The target was an RNA polymerase sigma-70 region 2 domain-containing protein from an unclassified Streptomyces.

Target sequence, possibly a single domain: MSSLTPDHAEARAQLELVFSKTYDLVLLTLTRLTAGDHAKAADLAEKVFVAAGHEYAHRTPGQWATWLRKTAGRVYDEDFLESCGVQP

Starting nanobody, numbered sequentially along the chain: DVQLVESGGGSVQAGGSLRLSCAASGKTLKYYILGWFRQAPGKEREGVAAGDKYRGRLYYADSVKGRFTVSLDNAENTVYLQMNSLKPEDTALYYCAAREDGSLDYYPNPNSFYWGQGTQVTVSS

Backbone model:
């Protein structure tokens, strides 16, 4: 458990409250980005929510949806570049 | 739409250097992931180096690390690839490619990359 502060616990609880709605949005975004490769989209969605689990900023449900959609794009881009043989 | 034009290719002996340029028109490069790819005869296209101009992150293939450097020029809307210590295995057609940074708030088009026509690099022994 990496967070013990009340602010971090509250931020995580807010994400959990909107998880089911935001998961579908993330999966839809990644399914389009991967051109219908559902296995790849699911793998990338997991990376998105791992990243969200380290994010402790307080956000409304709408702000979480925006952050998650942008993060899905970033996760896809990084995976694509690595699949092309380049590394940071 | 973005149009990409590569230049700077040519022939050089092993150990030499070349500098490739890729000029973009139509849109600012600020929100694009820009990269260099190459394809040798009979081989698949592979990534060489890429840059995320918005976040400033740089990516390289292991085979070119320490020898190639990618850089960006906002004022000229241009990306460069400095290639030093060239080897015969670097011989290939080099392409510039760009796509919008995935952090933008929209659903991408399935044709997400813009590609240049390529510039030939030939390294002789």
């Amino acid at each position: 458990m990496s967070s013990l502060t009340p602010d971090h616990a509250e931020a995580r609880a807010q994400l959990e409250l909107v998880f089911s709605k935001t998961y579908d949005l993330v999966l839809l975004t990644l399914t389009r980005l991967t051109a219908g490769d559902h296995a790849k989209a699911a793998d990338l969605a997991e990376k998105v929510f791992v990243a969200a689990g380290h994010e402790y900023a307080h956000r409304t449900p709408g702000q979480w949806a925006t952050w998650l959609r942008k993060t899905a794009g970033r996760v896809y881009d990084e995976d694509f570049l690595e699949s092309c043989g380049v590394q940071p | 739409d973005v149009q990409l034009v590569e230049s700077g290719g040519g022939s050089v002996q092993a150990g030499g250097s070349l500098r490739l340029s890729c000029a973009a028109s139509g849109k600012t490069l600020k929100y694009y992931i820009l990269g260099w790819f190459r394809q040798a005869p009979g081989k698949e296209r592979e990534g060489v180096a890429a840059g995320d101009k918005y976040r400033g992150r740089l990516y390289y293939a292991d085979s070119v690390k320490g020898r190639f450097t990618v850089s960006l020029d906002n004022a000229e809307n241009t990306v460069y690839l400095q290639m030093n210590s060239l080897k015969p295995e670097d011989t290939a057609l080099y392409y510039c490619a760009a796509r919008e940074d995935g952090s933008l708030d929209y659903y991408p088009n399935p044709n997400s990359f813009y590609w240049g026509q390529g510039t030939q690099v030939t390294v002789s022994s």

All structures and binding effects here are model predictions, and experiments might show something different.

The first step combined Y59->H + R99->F + P110->Q and ranked worse than the starting design. The mutations shortened an aromatic side chain in CDR2, and removed a positive charge and a rigid proline from CDR3. Neither version could be placed reliably on the target, so no contacts explained the difference. The starting sequence remained the working design.

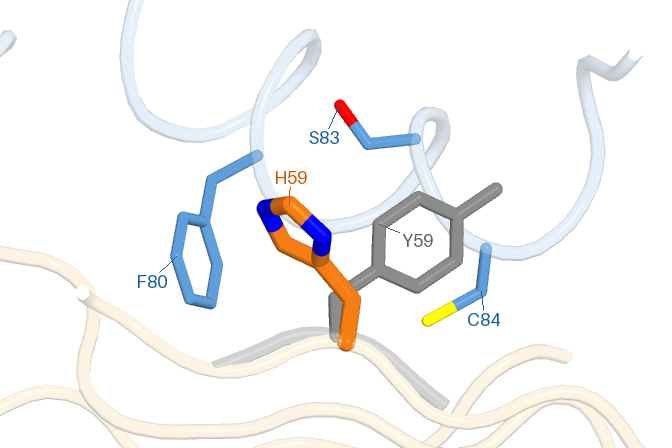
Y59->H near target F80, S83 and C84, with the old binder laid onto the new pose; close-ups show the old side chain in gray, the new one in orange and target residues in blue. In every panel, a dashed line is a polar contact in that particular model; a bond that most other predictions lack is treated as absent in the text.

The next step, R55->Y + Y107->P + S112->F, was predicted to stabilize the complex. Where the placement had been uncertain, a defined interface appeared. In CDR3, F112 lay against the target's F80 and L81 while P107 grazed its R32, and in CDR2, Y55 brushed target K70. Phenylalanine suits that hydrophobic pair, and removing an arginine near a lysine may have eased repulsion, though no mutation could be credited individually. All three entered the working design.

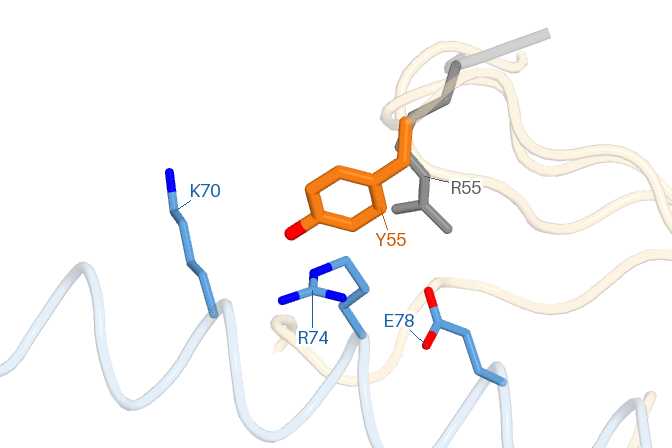
R55->Y, with target K70, R74 and E78.

R57->F, in CDR2, was strongly disfavored by the calculation. R57 had formed a salt bridge with target E78, despite lying near the like charge of target R74. With phenylalanine there, the nanobody no longer had a dependable position. The attraction to E78 apparently mattered more than any repulsion from R74, and the arginine stayed.

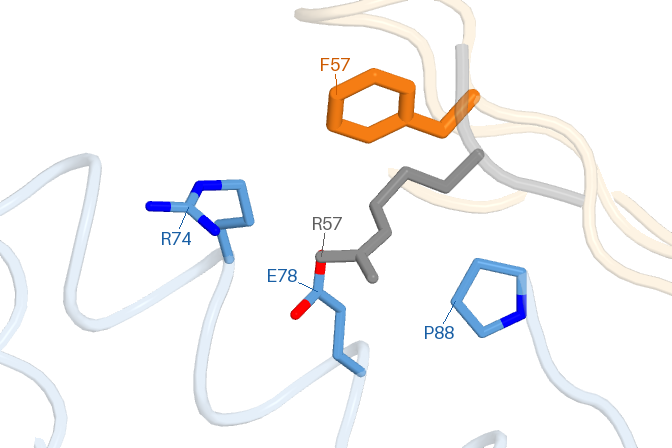
R57->F, with target R74, E78 and P88.

For Y55->D + S103->D, the predicted effect was negative. Y55 had touched target K70 lightly, and S103 in CDR3 had rested against the same lysine. Aspartates might seem natural partners for it, but the binding mode became uncertain. The cost of shedding water from two carboxylates, or the loss of the tyrosine ring, could have been responsible. The pair was dropped.

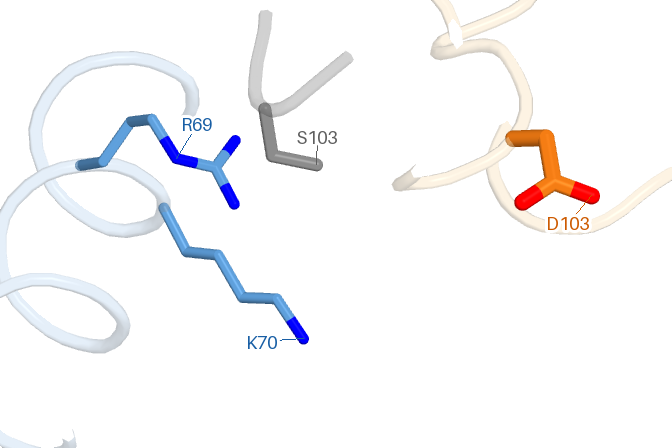
S103->D near target R69 and K70, with the variant laid onto the earlier design's pose.

P110->F was expected to hurt binding. This CDR3 proline had sat against target L33, with its backbone hydrogen-bonded to target Y76. Although phenylalanine is also hydrophobic, the variant could not be positioned with confidence. Proline restricts the backbone, so it may have been holding the loop in a useful shape. It was retained.

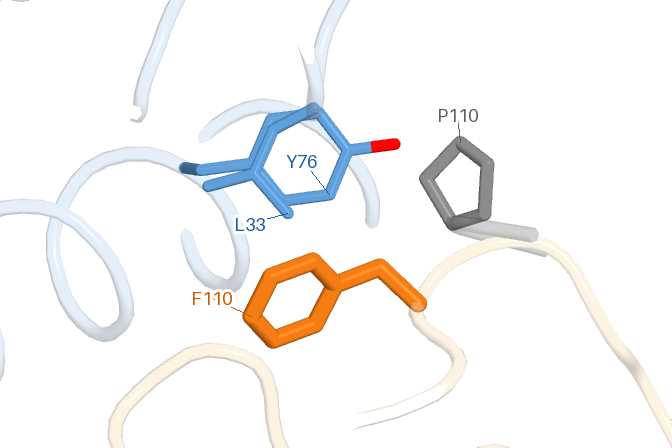
P110->F, with target L33 and Y76.

D101->L + D105->G, both in CDR3, ranked better. Like the aspartate before it, L101 only skimmed target D77, but it no longer set one negative charge beside another. G105 gave up a salt bridge with target R69 and found no lasting partner.

The gains appeared in CDR2, where Y54 settled against target K70 and Y55 formed hydrogen bonds to the backbone of target G73 and R74. Meanwhile, the binder's A50 loosened from target L81 and its P110 from target L33. Less repulsion and a more flexible loop may have let the nanobody reseat itself, at a benefit exceeding the lost salt bridge. Both mutations were carried forward.

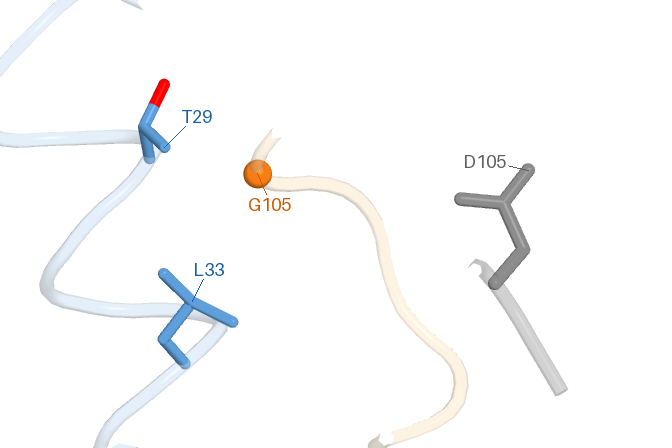
D105->G near target T29 and L33, with the old binder laid onto the new pose.

The calculation disfavored S103->L + G105->Y + P107->Y. These larger CDR3 side chains added little contact. L103 grazed target G73 but not D77, whereas the serine had reached both. Y105 just reached target L33, and Y107 met target R32 more loosely than the proline had by then. Elsewhere, the binder's Y55 gained a hydrogen bond to the backbone of K70, but lost the one to G73 along with its hold on D77. Extra bulk in CDR3 seemed to have displaced CDR2, and the working design was unchanged.

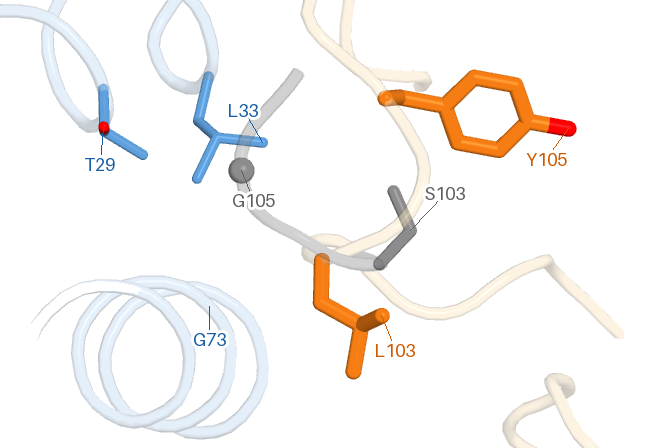
S103->L and G105->Y, with target T29, L33 and G73.

P107->F alone was predicted to destabilize the complex. Phenylalanine lay against target R32 as proline had, so the local contact survived. However, Y55 again lost its hydrogen bond to the G73 backbone, and both its hydrogen bond and its packing with D77. Two different aromatic residues at 107 had now accompanied the same losses, suggesting that proline helped by shaping the loop. P107 was kept.

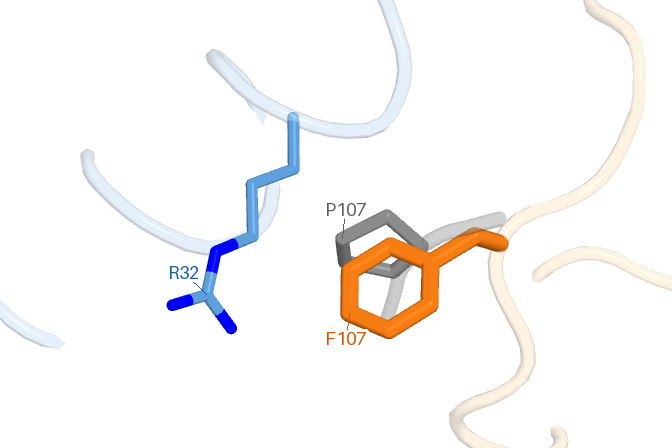
P107->F, with target R32.

G105->S ranked worse as well. Neither residue made a persistent contact with the target. The binder's P108 gained packing with target R32, but Y54 came away from K70 and Y55 lost its hydrogen bonds to the backbone of G73 and R74. These were the very contacts that had arrived when G105 was introduced. The loop may have needed a backbone conformation that glycine adopts most easily, and the glycine remained.

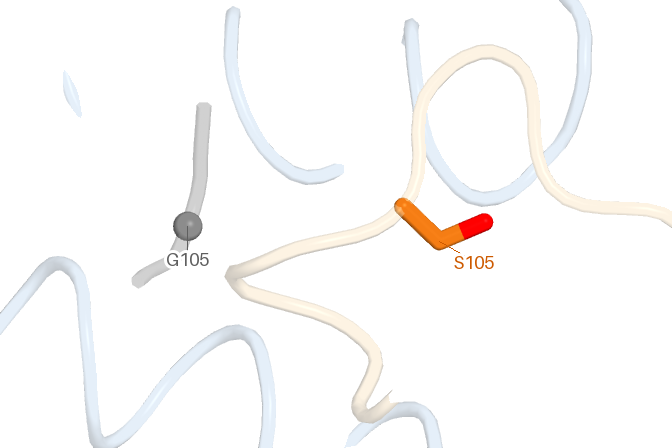
G105->S, with the old binder laid onto the new pose and no target residue near enough to be drawn.

Y55->G + L58->Y + F113->W had a negative predicted effect. Y55 had stretched across target K70, G73, R74 and D77, combining packing with hydrogen bonds. Glycine preserved none of this, and neighboring Y54 also lost its packing with K70. The other mutations changed little: Y58 in CDR2 brushed target Q87 and P88 as leucine had, and W113 in CDR3 took over the contact with target F80. Removing the tyrosine was the likeliest cause, though it was not tested alone. None of the three was adopted.

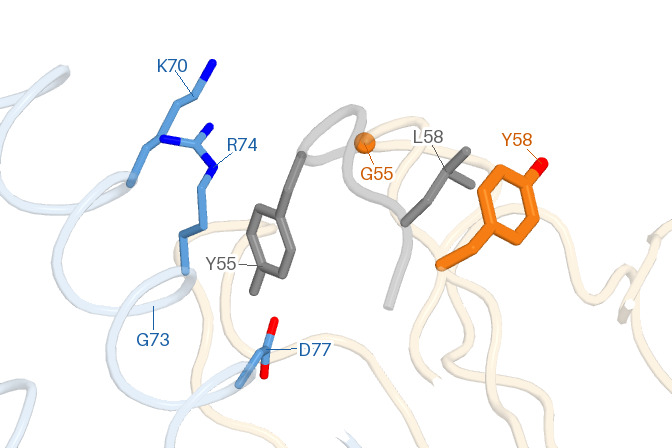
Y55->G and L58->Y, with target K70, G73, R74 and D77.

R57->Y + Y106->Q was expected to hurt. Y57 still lay against target R74 and removed the like-charge pairing, but it forfeited the salt bridge with E78. In CDR3, Q106 lost the tyrosine's faint contact with target R32, while S103 moved closer to target G73. As with the earlier phenylalanine, an aromatic ring at 57 appeared to be a poor exchange for the charge, although Q106 may have contributed. The pair was discarded.

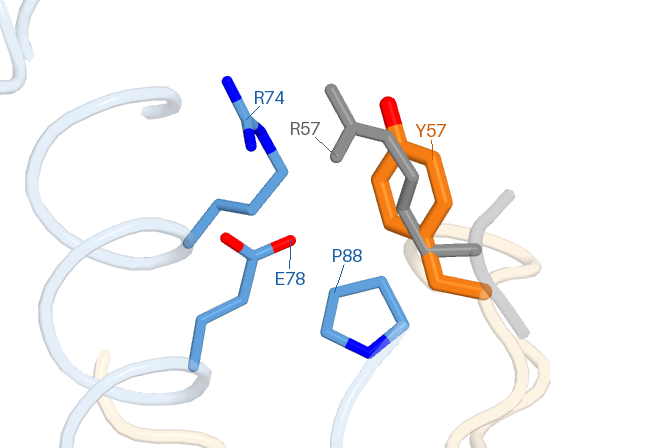
R57->Y, with target R74, E78 and P88.

A50->V + R99->L ranked far worse. A50 in CDR2 had only a marginal contact with target L81, whereas R99 in CDR3 formed a salt bridge with target D77 and rested against F80. The variant had no reliable placement. Arginine can serve both partners with its charged tip and long hydrocarbon stem, while leucine offers nothing to the acid. Crowding by valine could not be excluded, and both original residues stayed.

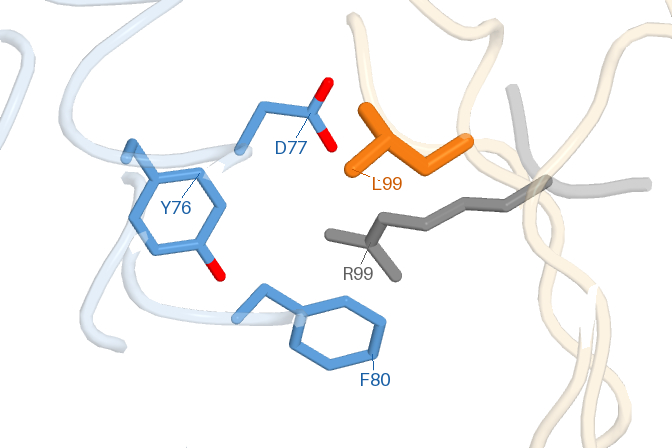
R99->L, with target Y76, D77 and F80.

L101->I was favored by the calculation. Both isomers made only glancing contact with target D77, and no change was seen elsewhere, so the contacts did not explain the gain. Isoleucine branches closer to the backbone and may have steadied CDR3. I101 joined the working design.

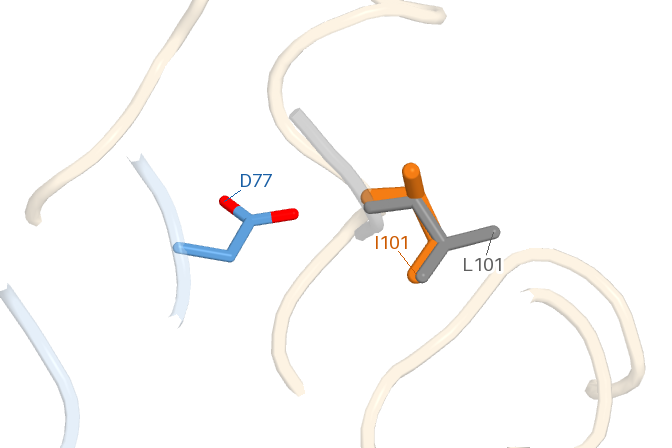
L101->I, with target D77.

Y59->V + R99->Q + G102->D was predicted to destabilize the complex greatly. Y59 had hydrogen-bonded to target E78 and lain against E78, L81, V86, Q87 and P88, a span too wide for valine. R99 had supplied the salt bridge to D77, and the backbone of G102 in CDR3 had hydrogen-bonded to the same aspartate. The mutations thus took a positive charge away from D77 and introduced a negative one nearby. The pose became uncertain, any of the three could have contributed, and all were rejected.

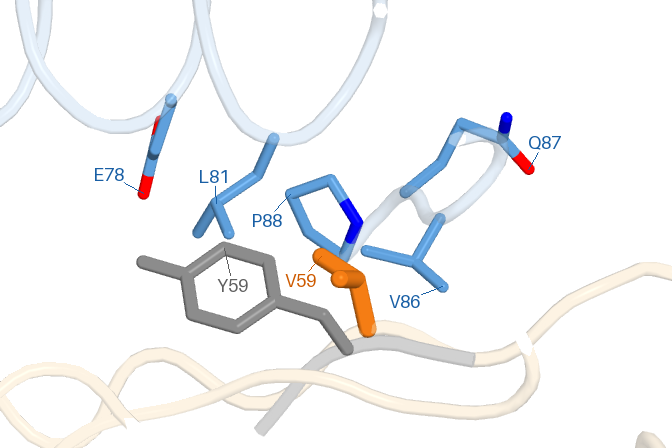
Y59->V near target E78, L81, V86, Q87 and P88, with the variant laid onto the earlier design's pose.

I101->L + L104->P ranked worse. L101 now pressed more closely on target D77, and P104 met target L33 where leucine had had no steady partner. New hydrogen bonds linked the binder's R99 and S103 backbone to target Y76, and the G105 backbone to that of L33. In exchange, R99 lost its salt bridge with D77, Y54 its backbone hydrogen bond to K70, and Y55 its packing with G73. The new contacts seemed to be worth less than those they displaced, though the return to leucine probably carried its own cost. The working design stood.

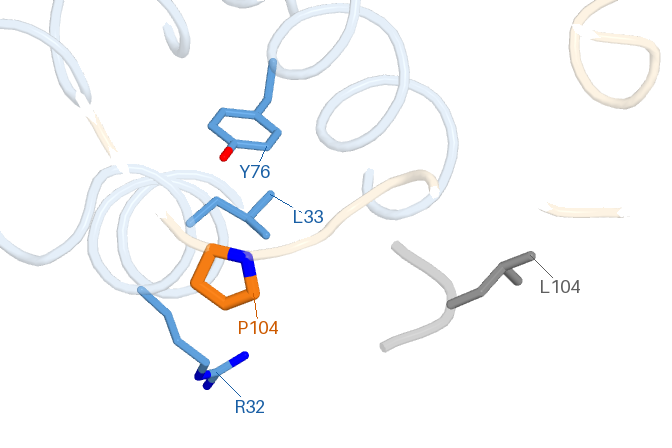
L104->P near target R32, L33 and Y76, with the old binder laid onto the new pose.

For G102->M, the predicted effect was strongly negative. Methionine kept the backbone hydrogen bond to target D77 and added packing with L33, Y76 and D77, while only Y54's backbone hydrogen bond to K70 disappeared. The contacts did not account for so large a penalty. A side chain here may have strained the loop or fitted too tightly against the target, and G102 was retained.

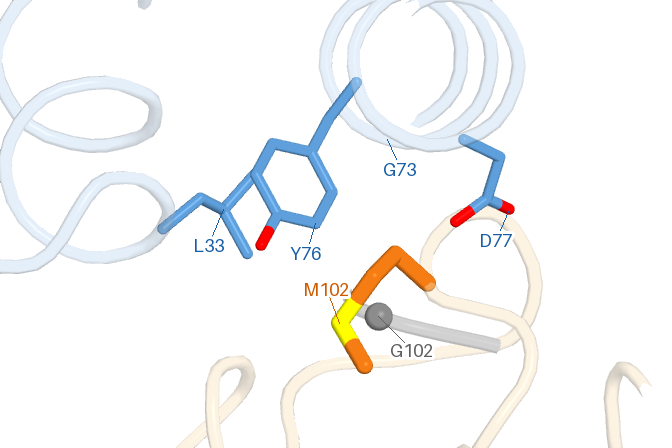
G102->M, with target L33, G73, Y76 and D77.

The best design overall carried R55->Y + D101->I + D105->G + Y107->P + S112->F. It ranked far better than the start, with moderate confidence in its predicted interface.

Final sequence: DVQLVESGGGSVQAGGSLRLSCAASGKTLKYYILGWFRQAPGKEREGVAAGDKYYGRLYYADSVKGRFTVSLDNAENTVYLQMNSLKPEDTALYYCAAREIGSLGYPPNPNFFYWGQGTQVTVSS

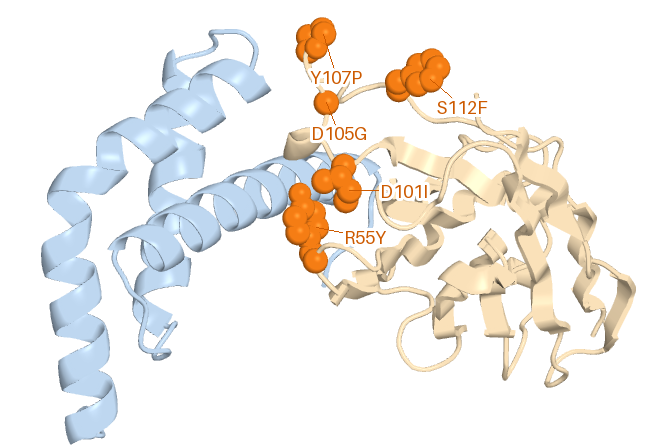
The whole final complex, with the target in pale blue, the binder in pale orange and side chains that differ from the start as orange spheres.

Against this target, the predictions favored a binder that gripped the helix running from K70 to C84 and the tail beyond it. Its acidic residues called for arginines, with the binder's R99 paired to D77 and R57 to E78. Tyrosines supplied both packing and hydrogen bonds: Y54 at target K70, Y55 from K70 to D77, and Y59 from E78 to P88. Hydrophobic binder residues completed the surface, with I33 at D77 and L81, F37 at C84 and P108 at L33. The framework also hydrogen-bonded to the target backbone, through G47 to C84, Y60 to Q87 and K65 to P88.

In CDR3, the predictions favored residues that probably set the loop's shape: glycine at 102 and 105, proline at 107 and 110, and isoleucine over leucine at 101. F112 arrived with a favorable step but was not among the main final contacts. The changes to avoid were replacing either arginine, shrinking Y55 or Y59, adding acidic residues near target D77, and enlarging CDR3 side chains for local contact at the expense of CDR2's hold on the helix.